# Reading the interface of a minibinder against ribosomal protein uL23

The starting design is a 92-residue minibinder that lays its third, fourth and fifth helices against a surface made largely of strands. Its target is large ribosomal subunit protein uL23 from unclassified Candidatus Micrarchaeota. Every structure and binding outcome described here is computed, not measured.

Target sequence: MIFMRYIINPLTTEKAVSAIERENMLTFIVRGDATKEQVKREVEAEYKEKVDKVTVLITTHNRKKAMVKFQRENAAPDLAARLKVI

Starting design: GLDAILSQYDPEAVAEAKKILERYQNGEISADEHEDELEDLKMKNDDAEKIYAIVLVYFVGPGNEDYIANAKSNLVNDLGVDEAALDEFIAQ

Modelled complex:
């Protein structure tokens, strides 16, 4: 993924994985300078799915977490399956 | 203080965040539990992203200049929080 400037890696914690099905949401660790719009554009470009909402937070361990909810129902589960295959 | 900067947000969300904060300050919940509870608040309220970030500056920021710098950049440049209000809060 040479054009991913902001997204570092997906989170695979139990909470993040449960949100895939429950909330149609993928969670990523991103660069501290990443904005919600930059994350949205990068996710849409890489995964070809329209994003509904990006929520960001800086954790108590000073890492930026981005929770990405998709517009298409079941987009996040589909992408999660693809990411394991790729 | 914390009350002043939070006065512009949804009072129900602010009240809930403050209750979570008090439990953490009293040692009733861990830092991780506090973060989880505030994260759940985000699912219920549009102001919660800003409230959560401001509350973490209050808790994590003292003595942690790197955290403050990152949190301030996020709040001002991405979340649109007023920089002057935030600087006044941080200076305390």
């Amino acid at each position: 993924m040479i054009f991913m400037r902001y997204i570092i890696n997906p989170l695979t914690t139990e909470k993040a994985v449960s949100a895939i099905e429950r909330e149609n949401m993928l969670t990523f660790i991103v660069r501290g300078d990443a904005t919600k719009e930059q994350v949205k554009r990068e996710v849409e470009a890489e995964y070809k799915e329209k994003v509904d909402k990006v929520t960001v937070l800086i954790t108590t361990h000073n890492r930026k977490k981005a929770m990405v909810k998709f517009q298409r129902e079941n987009a996040a589960p589909d992408l999660a399956a693809r990411l394991k295959v790729i | 203080g914390l009350d002043a900067i939070l006065s512009q947000y949804d009072p129900e969300a602010v009240a809930e965040a403050k209750k979570i904060l008090e439990r953490y300050q009293n040692g009733e919940i861990s830092a991780d539990e506090h973060e989880d509870e505030l994260e759940d608040l985000k699912m219920k309220n549009d102001d919660a992203e800003k409230i959560y970030a401001i509350v973490l500056v209050y808790f994590v920021g003292p003595g942690n200049e790197d955290y403050i710098a990152n949190a301030k950049s996020n709040l001002v440049n991405d979340l649109g929080v007023d920089e002057a209000a935030l600087d006044e809060f941080i200076a305390q």

On binder helix 3, Glu39 and Asp40 form salt bridges with target lysines. Helix 4 lies along the target stretch from Thr55 to Thr60, while helix 5 brings binder Tyr67 and Asn70 up to target Asn62. Each trial mutates the binder and is compared with the best design so far.

## Trial 1: Asp32Gln and Glu39Trp

On helix 3, Asp32 grazes target Thr60 and His61, while Glu39 forms salt bridges with target Lys15 and Lys65 and rests on Leu57. What happens when they become glutamine and tryptophan?

Prediction: The pair is expected to reduce affinity greatly, and the binder cannot be placed reliably. Losing the salt bridges is a plausible cause, but the two mutations are not separated.

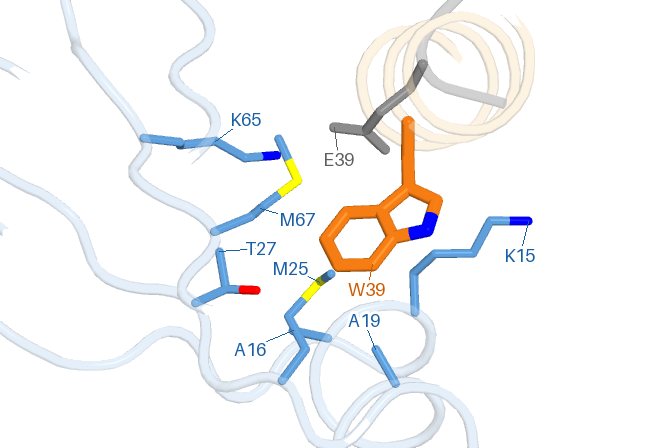
Glu39Trp, with the old side chain gray, the new one orange, and target residues including Lys15, Met25 and Lys65 blue. In every panel, a dashed line is a polar contact in that particular model; some don't hold up in repeat predictions, and the text doesn't count them.

## Trial 2: Asp32Tyr

What if Asp32 alone, with its light touch on target Thr60 and His61, becomes tyrosine?

Prediction: The variant is predicted to bind far more weakly, with no dependable bound arrangement. The sparse original contacts do not explain this.

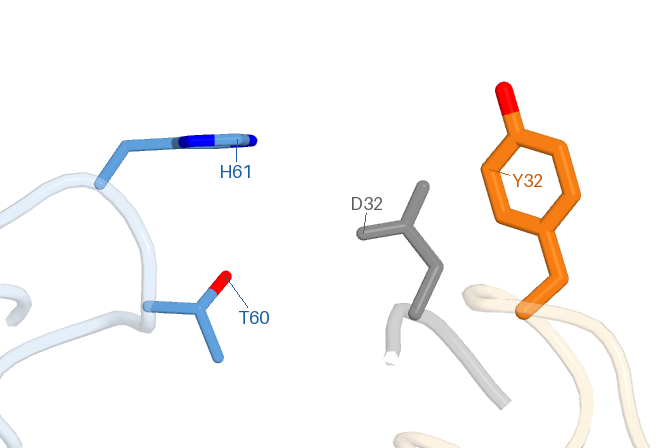
Asp32Tyr, overlaid on the earlier pose, with target Thr60 and His61.

## Trial 3: Glu35Arg

Glu35 on helix 3 lies against target Thr59 and Thr60. How does arginine fare there?

Prediction: The mutation is computed to be highly unfavorable, leaving the pose uncertain. A long, positive side chain may be a poor substitute for a carboxylate beside these threonines.

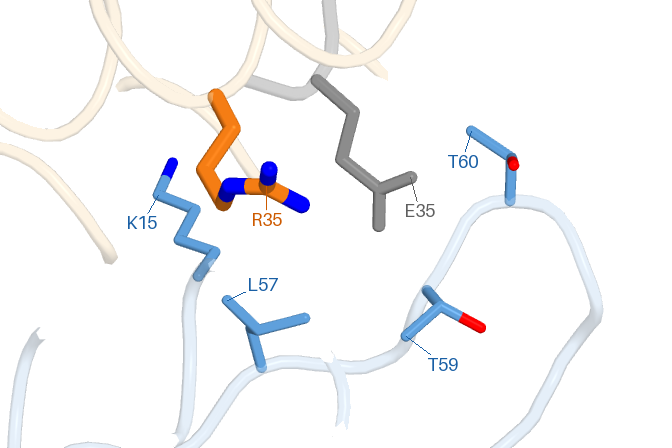
Glu35Arg, overlaid on the earlier pose, with target Lys15, Leu57, Thr59 and Thr60.

## Trial 4: Asp78Tyr

Asp78 on helix 5 touches target Thr35 and Lys36 and hydrogen-bonds to the Lys36 backbone. What does tyrosine do here?

Prediction: It is predicted to destabilize the complex severely, and no trustworthy pose emerges. The ring probably cannot reproduce the short carboxylate's bond to the backbone.

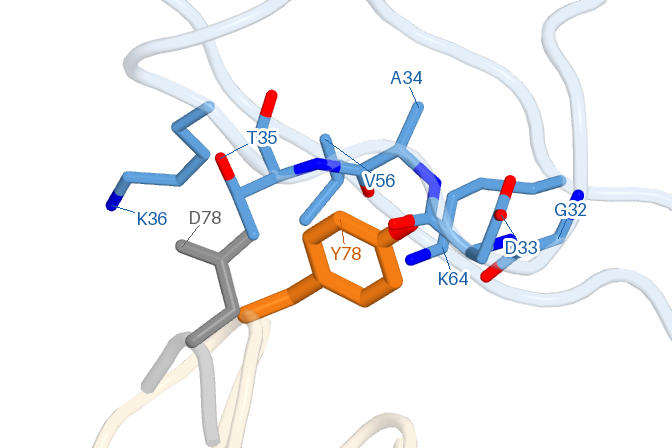
Asp78Tyr, overlaid on the earlier pose, with target residues including Thr35 and Lys36.

## Trial 5: Asn74Asp

Asn74 on helix 5 sits against target Ile58 and Lys64, hydrogen-bonding to the lysine. What follows from turning its amide into an acid?

Prediction: The swap is predicted to weaken binding sharply, and the binder's placement is unresolved. Although an acid could pair with lysine, the site may need the neutral amide, which can also donate hydrogen bonds.

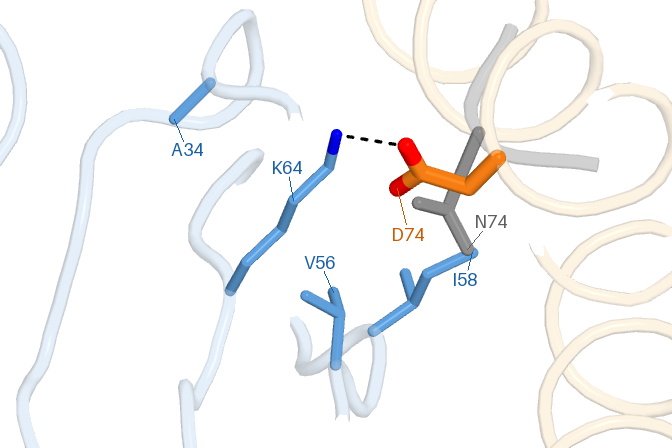
Asn74Asp with target Ala34, Val56, Ile58 and Lys64.

## Trial 6: Asp36Tyr

Asp36 on helix 3 brushes target Lys15. How does tyrosine compare?

Prediction: A large drop in affinity is expected, with no reliable pose. The aspartate may attract the lysine even without close contact, which a neutral ring would do poorly.

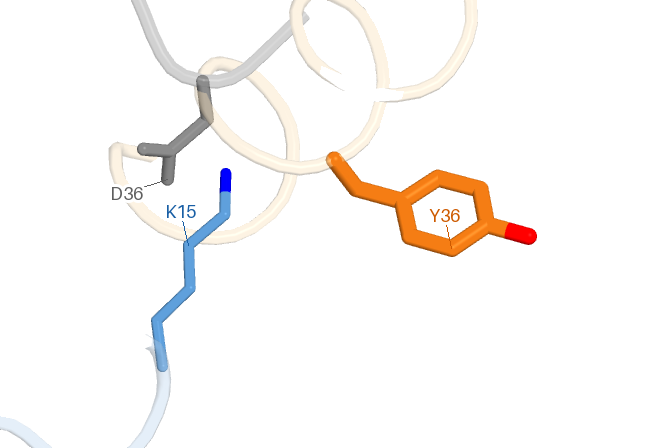
Asp36Tyr, overlaid on the earlier pose, with target Lys15.

## Trial 7: Glu49Gln

Glu49 on helix 4 forms a salt bridge with target Lys36, touches Thr55 and hydrogen-bonds to the Val56 backbone. What is the effect of glutamine?

Prediction: It is computed to be strongly unfavorable, and the bound geometry is uncertain. Since glutamine has nearly the same shape, the negative charge is probably what matters.

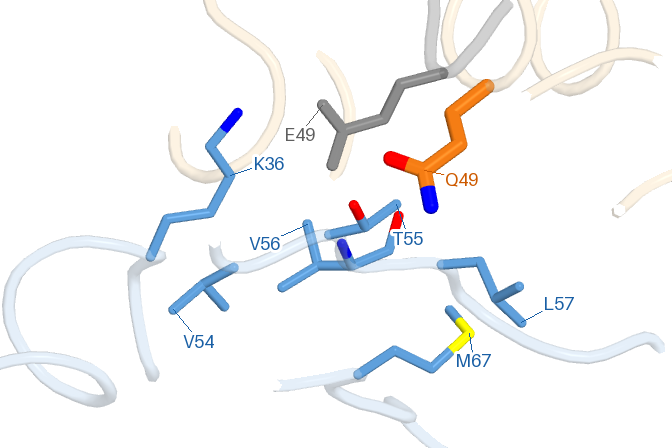
Glu49Gln, overlaid on the earlier pose, with target residues including Lys36, Thr55 and Val56.

## Trial 8: Ile51Asn and Asn74Phe

Ile51 on helix 4 has no lasting target contact, whereas Asn74 meets target Ile58 and Lys64. What if they become asparagine and phenylalanine?

Prediction: This variant is predicted to bind much more weakly and cannot be positioned with confidence. Phenylalanine cannot make the side-chain hydrogen bond, and a polar residue at 51 might disturb the binder's fold; either could be responsible.

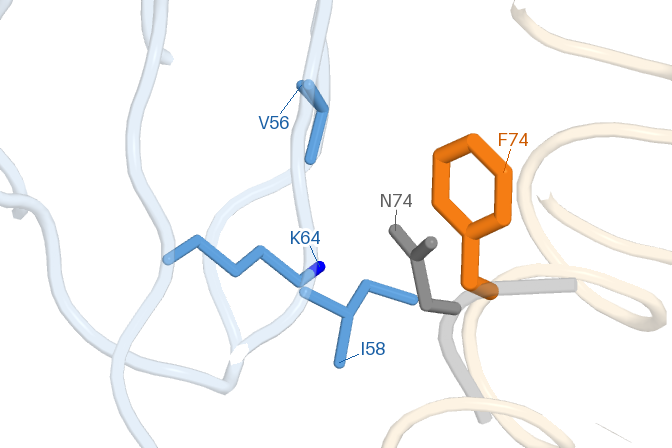
Asn74Phe with target Val56, Ile58 and Lys64.

## Trial 9: Tyr52Phe

Tyr52 on helix 4 leans on target Leu57. What happens when phenylalanine keeps the ring and omits the hydroxyl?

Prediction: The mutation is predicted to weaken binding, less drastically than the preceding ones, though the pose is again uncertain. The hydroxyl may have a polar role that the starting contacts do not reveal.

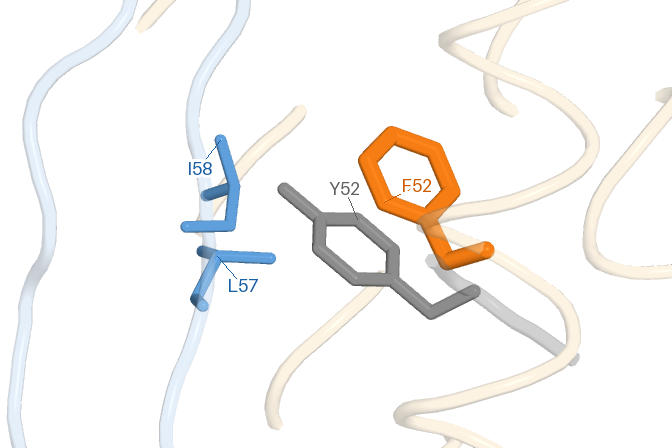
Tyr52Phe with target Leu57 and Ile58.

## Trial 10: Asp32Gly and Asp78Asn

Asp32 skims target Thr60 and His61, and Asp78 engages target Thr35 and Lys36. How do glycine and asparagine serve in their places?

Prediction: Together they are expected to reduce affinity steeply, with no settled pose. Both remove negative charge opposite a lysine-rich surface, and glycine may loosen helix 3, but their separate effects are unknown.

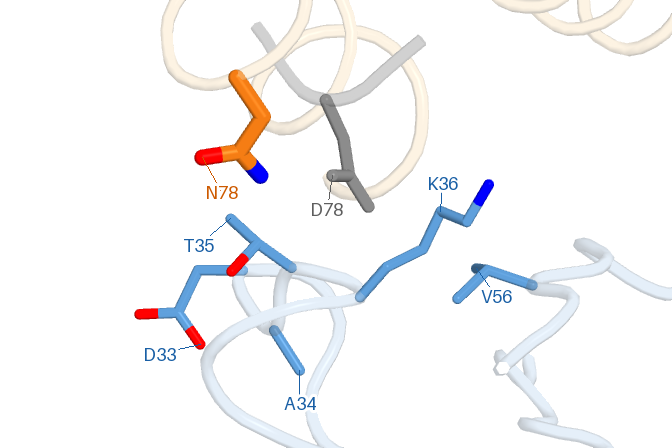
Asp78Asn with target residues including Ala34, Thr35 and Lys36.

## Trial 11: Ala53Asn and Leu56Gln

The starting design is still the best design so far. On its helix 4, Ala53 makes no consistent target contact and Leu56 grazes target Ile58 and Thr60. What comes of asparagine at 53 and glutamine at 56?

Prediction: The pair is predicted to strengthen binding greatly, and both mutations are carried forward. Asn53 hydrogen-bonds to the backbone of target Val56 and Ile58, while Gln56 only brushes target Ile58, Thr59 and Thr60. An amide can satisfy both donors and acceptors on an exposed strand, which may explain the gain, although neither mutation is tested alone.

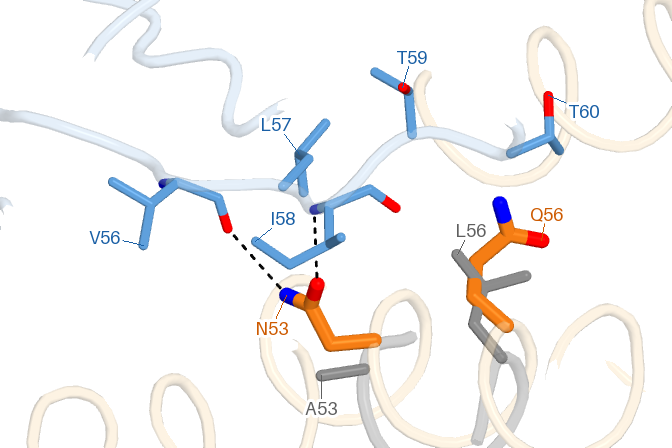
Ala53Asn and Leu56Gln with target Val56 through Thr60.

## Trial 12: Ala31Leu

Ala31 on helix 3 has no persistent contact with the target. What does the larger leucine change?

Prediction: It is predicted to destabilize the complex markedly and is not kept. Leu31 also stays clear of the target, but contacts shift elsewhere. Binder Glu35 leaves target Thr59, binder Val60 leaves target Thr60, and binder Tyr67 trades its bond to the target Ile58 backbone for contact with Thr59. Binder Asn53 and Asn74 gain contacts with target Ile58 and Gly32, respectively. The added bulk may nudge the binder's helices out of position.

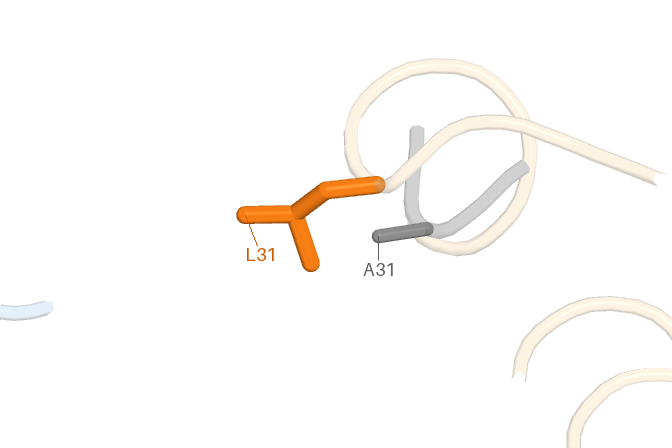
Ala31Leu, with no target residue near enough to draw.

## Trial 13: Glu35Met

In the best design so far, Glu35 rests on target Thr59 and Thr60 and hydrogen-bonds to both the backbone and side chain of Thr60. How does methionine compare?

Prediction: The variant is predicted to bind far more weakly and is set aside. Met35 lies against target Leu57 instead, and among other shifts, binder Glu39 loses its contact with that leucine. The missing hydrogen bonds to target Thr60 are the likely cost.

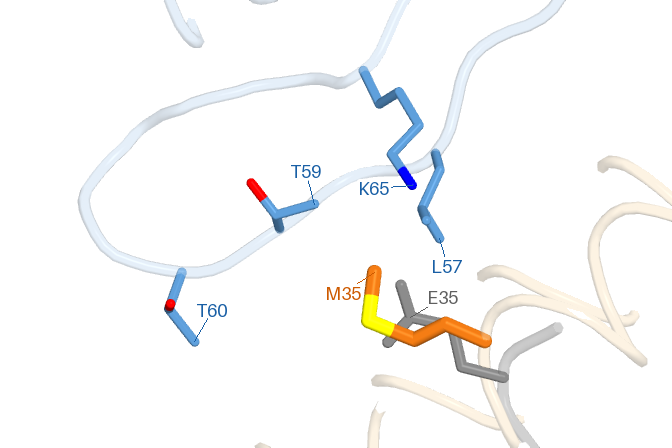
Glu35Met with target Leu57, Thr59, Thr60 and Lys65.

## Trial 14: Glu35Thr

What if threonine, small and polar, takes the place of Glu35 beside target Thr59 and Thr60?

Prediction: This is computed to be very unfavorable, with no credible pose, so glutamate stays. Taken with arginine and methionine, the result suggests that the site needs both glutamate's reach and its hydrogen-bond acceptors.

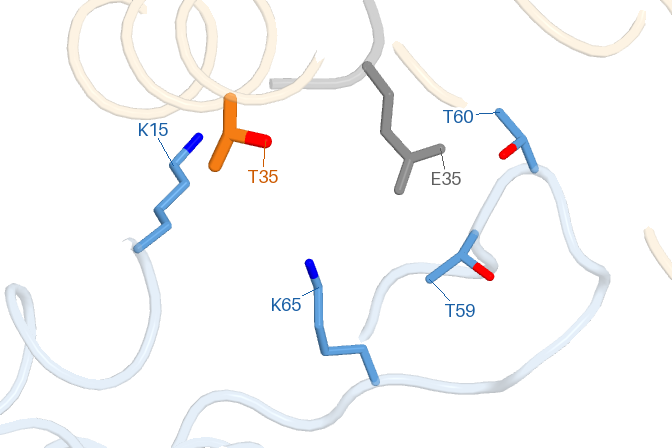
Glu35Thr, overlaid on the earlier pose, with target Lys15, Thr59, Thr60 and Lys65.

## Trial 15: Phe59Val

Phe59 on helix 4 presses against target Thr60. What results from shrinking it to valine?

Prediction: The mutation is expected to enhance affinity and joins the best design so far. Val59 makes no regular target contact, but binder Tyr52 gains a hydrogen bond to the target Ile58 backbone. Binder Lys42 leaves target Thr55 and takes over from binder Met43 at target Met25. Removing the ring may let helix 4 settle better along the strand.

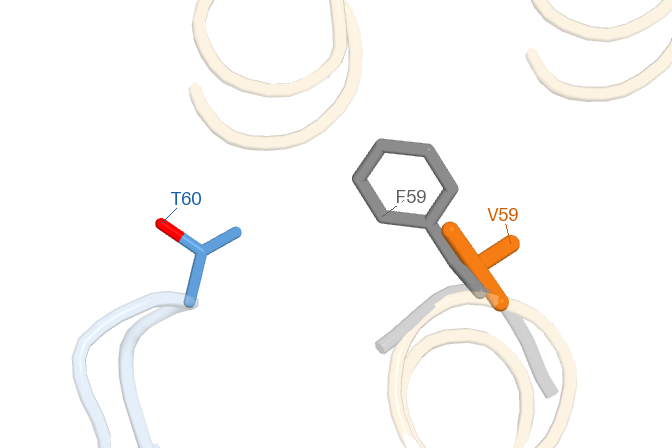
Phe59Val with target Thr60.

## Trial 16: Lys42Ala

Lys42 on helix 3 now forms a salt bridge with target Glu23 and touches Met25 and Met67. What happens when it is trimmed to alanine?

Prediction: The mutation is predicted to stabilize the complex and is retained. Ala42 only skims target Thr55 and Leu57, but binder Met43 now nestles against target Met25 and Met67, and its backbone hydrogen-bonds to target Lys53. The lysine may have been occupying a hydrophobic patch better suited to its neighbor.

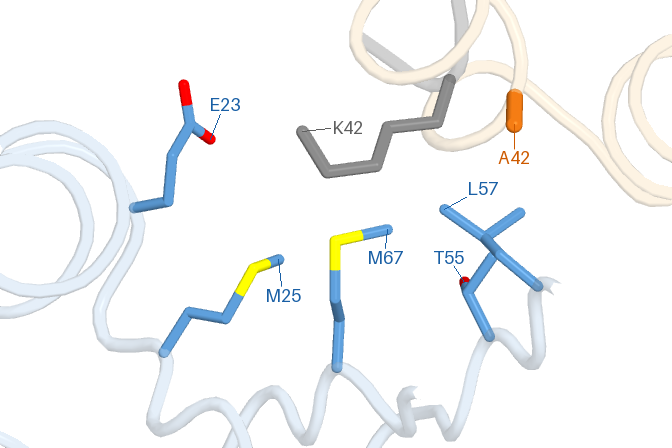
Lys42Ala with target Glu23, Met25, Thr55, Leu57 and Met67.

## The resulting design

The best design overall carries Lys42Ala, Ala53Asn, Leu56Gln and Phe59Val. It is predicted to bind far more tightly than the start, with a confidently modelled interface.

Final design: GLDAILSQYDPEAVAEAKKILERYQNGEISADEHEDELEDLAMKNDDAEKIYNIVQVYVVGPGNEDYIANAKSNLVNDLGVDEAALDEFIAQ

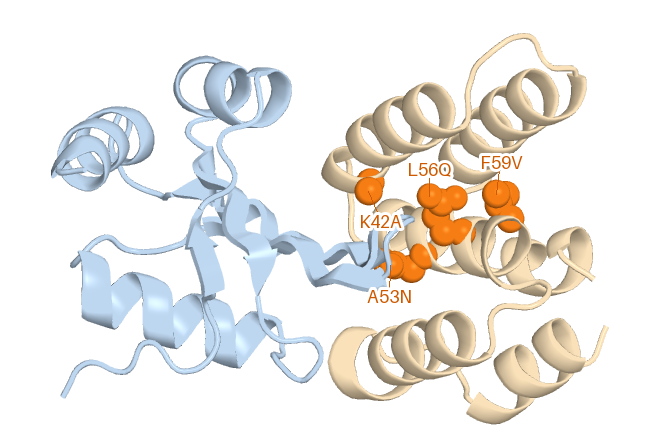
The whole final complex, with the target pale blue, the binder pale orange and the side chains that differ from the start as orange spheres.

## What this target wants from a binder

The predictions favor acids facing the target's lysines: binder Asp36, Glu39 and Asp40 around target Lys15, Glu39 also at target Lys65, and Glu49 at target Lys36.

They also favor side chains that hydrogen-bond to the target's backbone. Binder Glu49, Tyr52, Asn53 and Tyr67 do so at target Val56 and Ile58, flanked by binder Glu35 at target Thr60 and binder Asp78 at target Lys36. The neutral amides of binder Asn70 and Asn74 meet target Asn62 and Lys64. Hydrophobic binder Met43 covers target Met25 and Met67, and smaller side chains are preferred at binder positions 42 and 59.

The predictions disfavor replacing the interface acids, adding bulk at binder positions 31 and 32 despite their scant contact, and even the conservative mutations Glu49Gln, Asn74Asp and Tyr52Phe.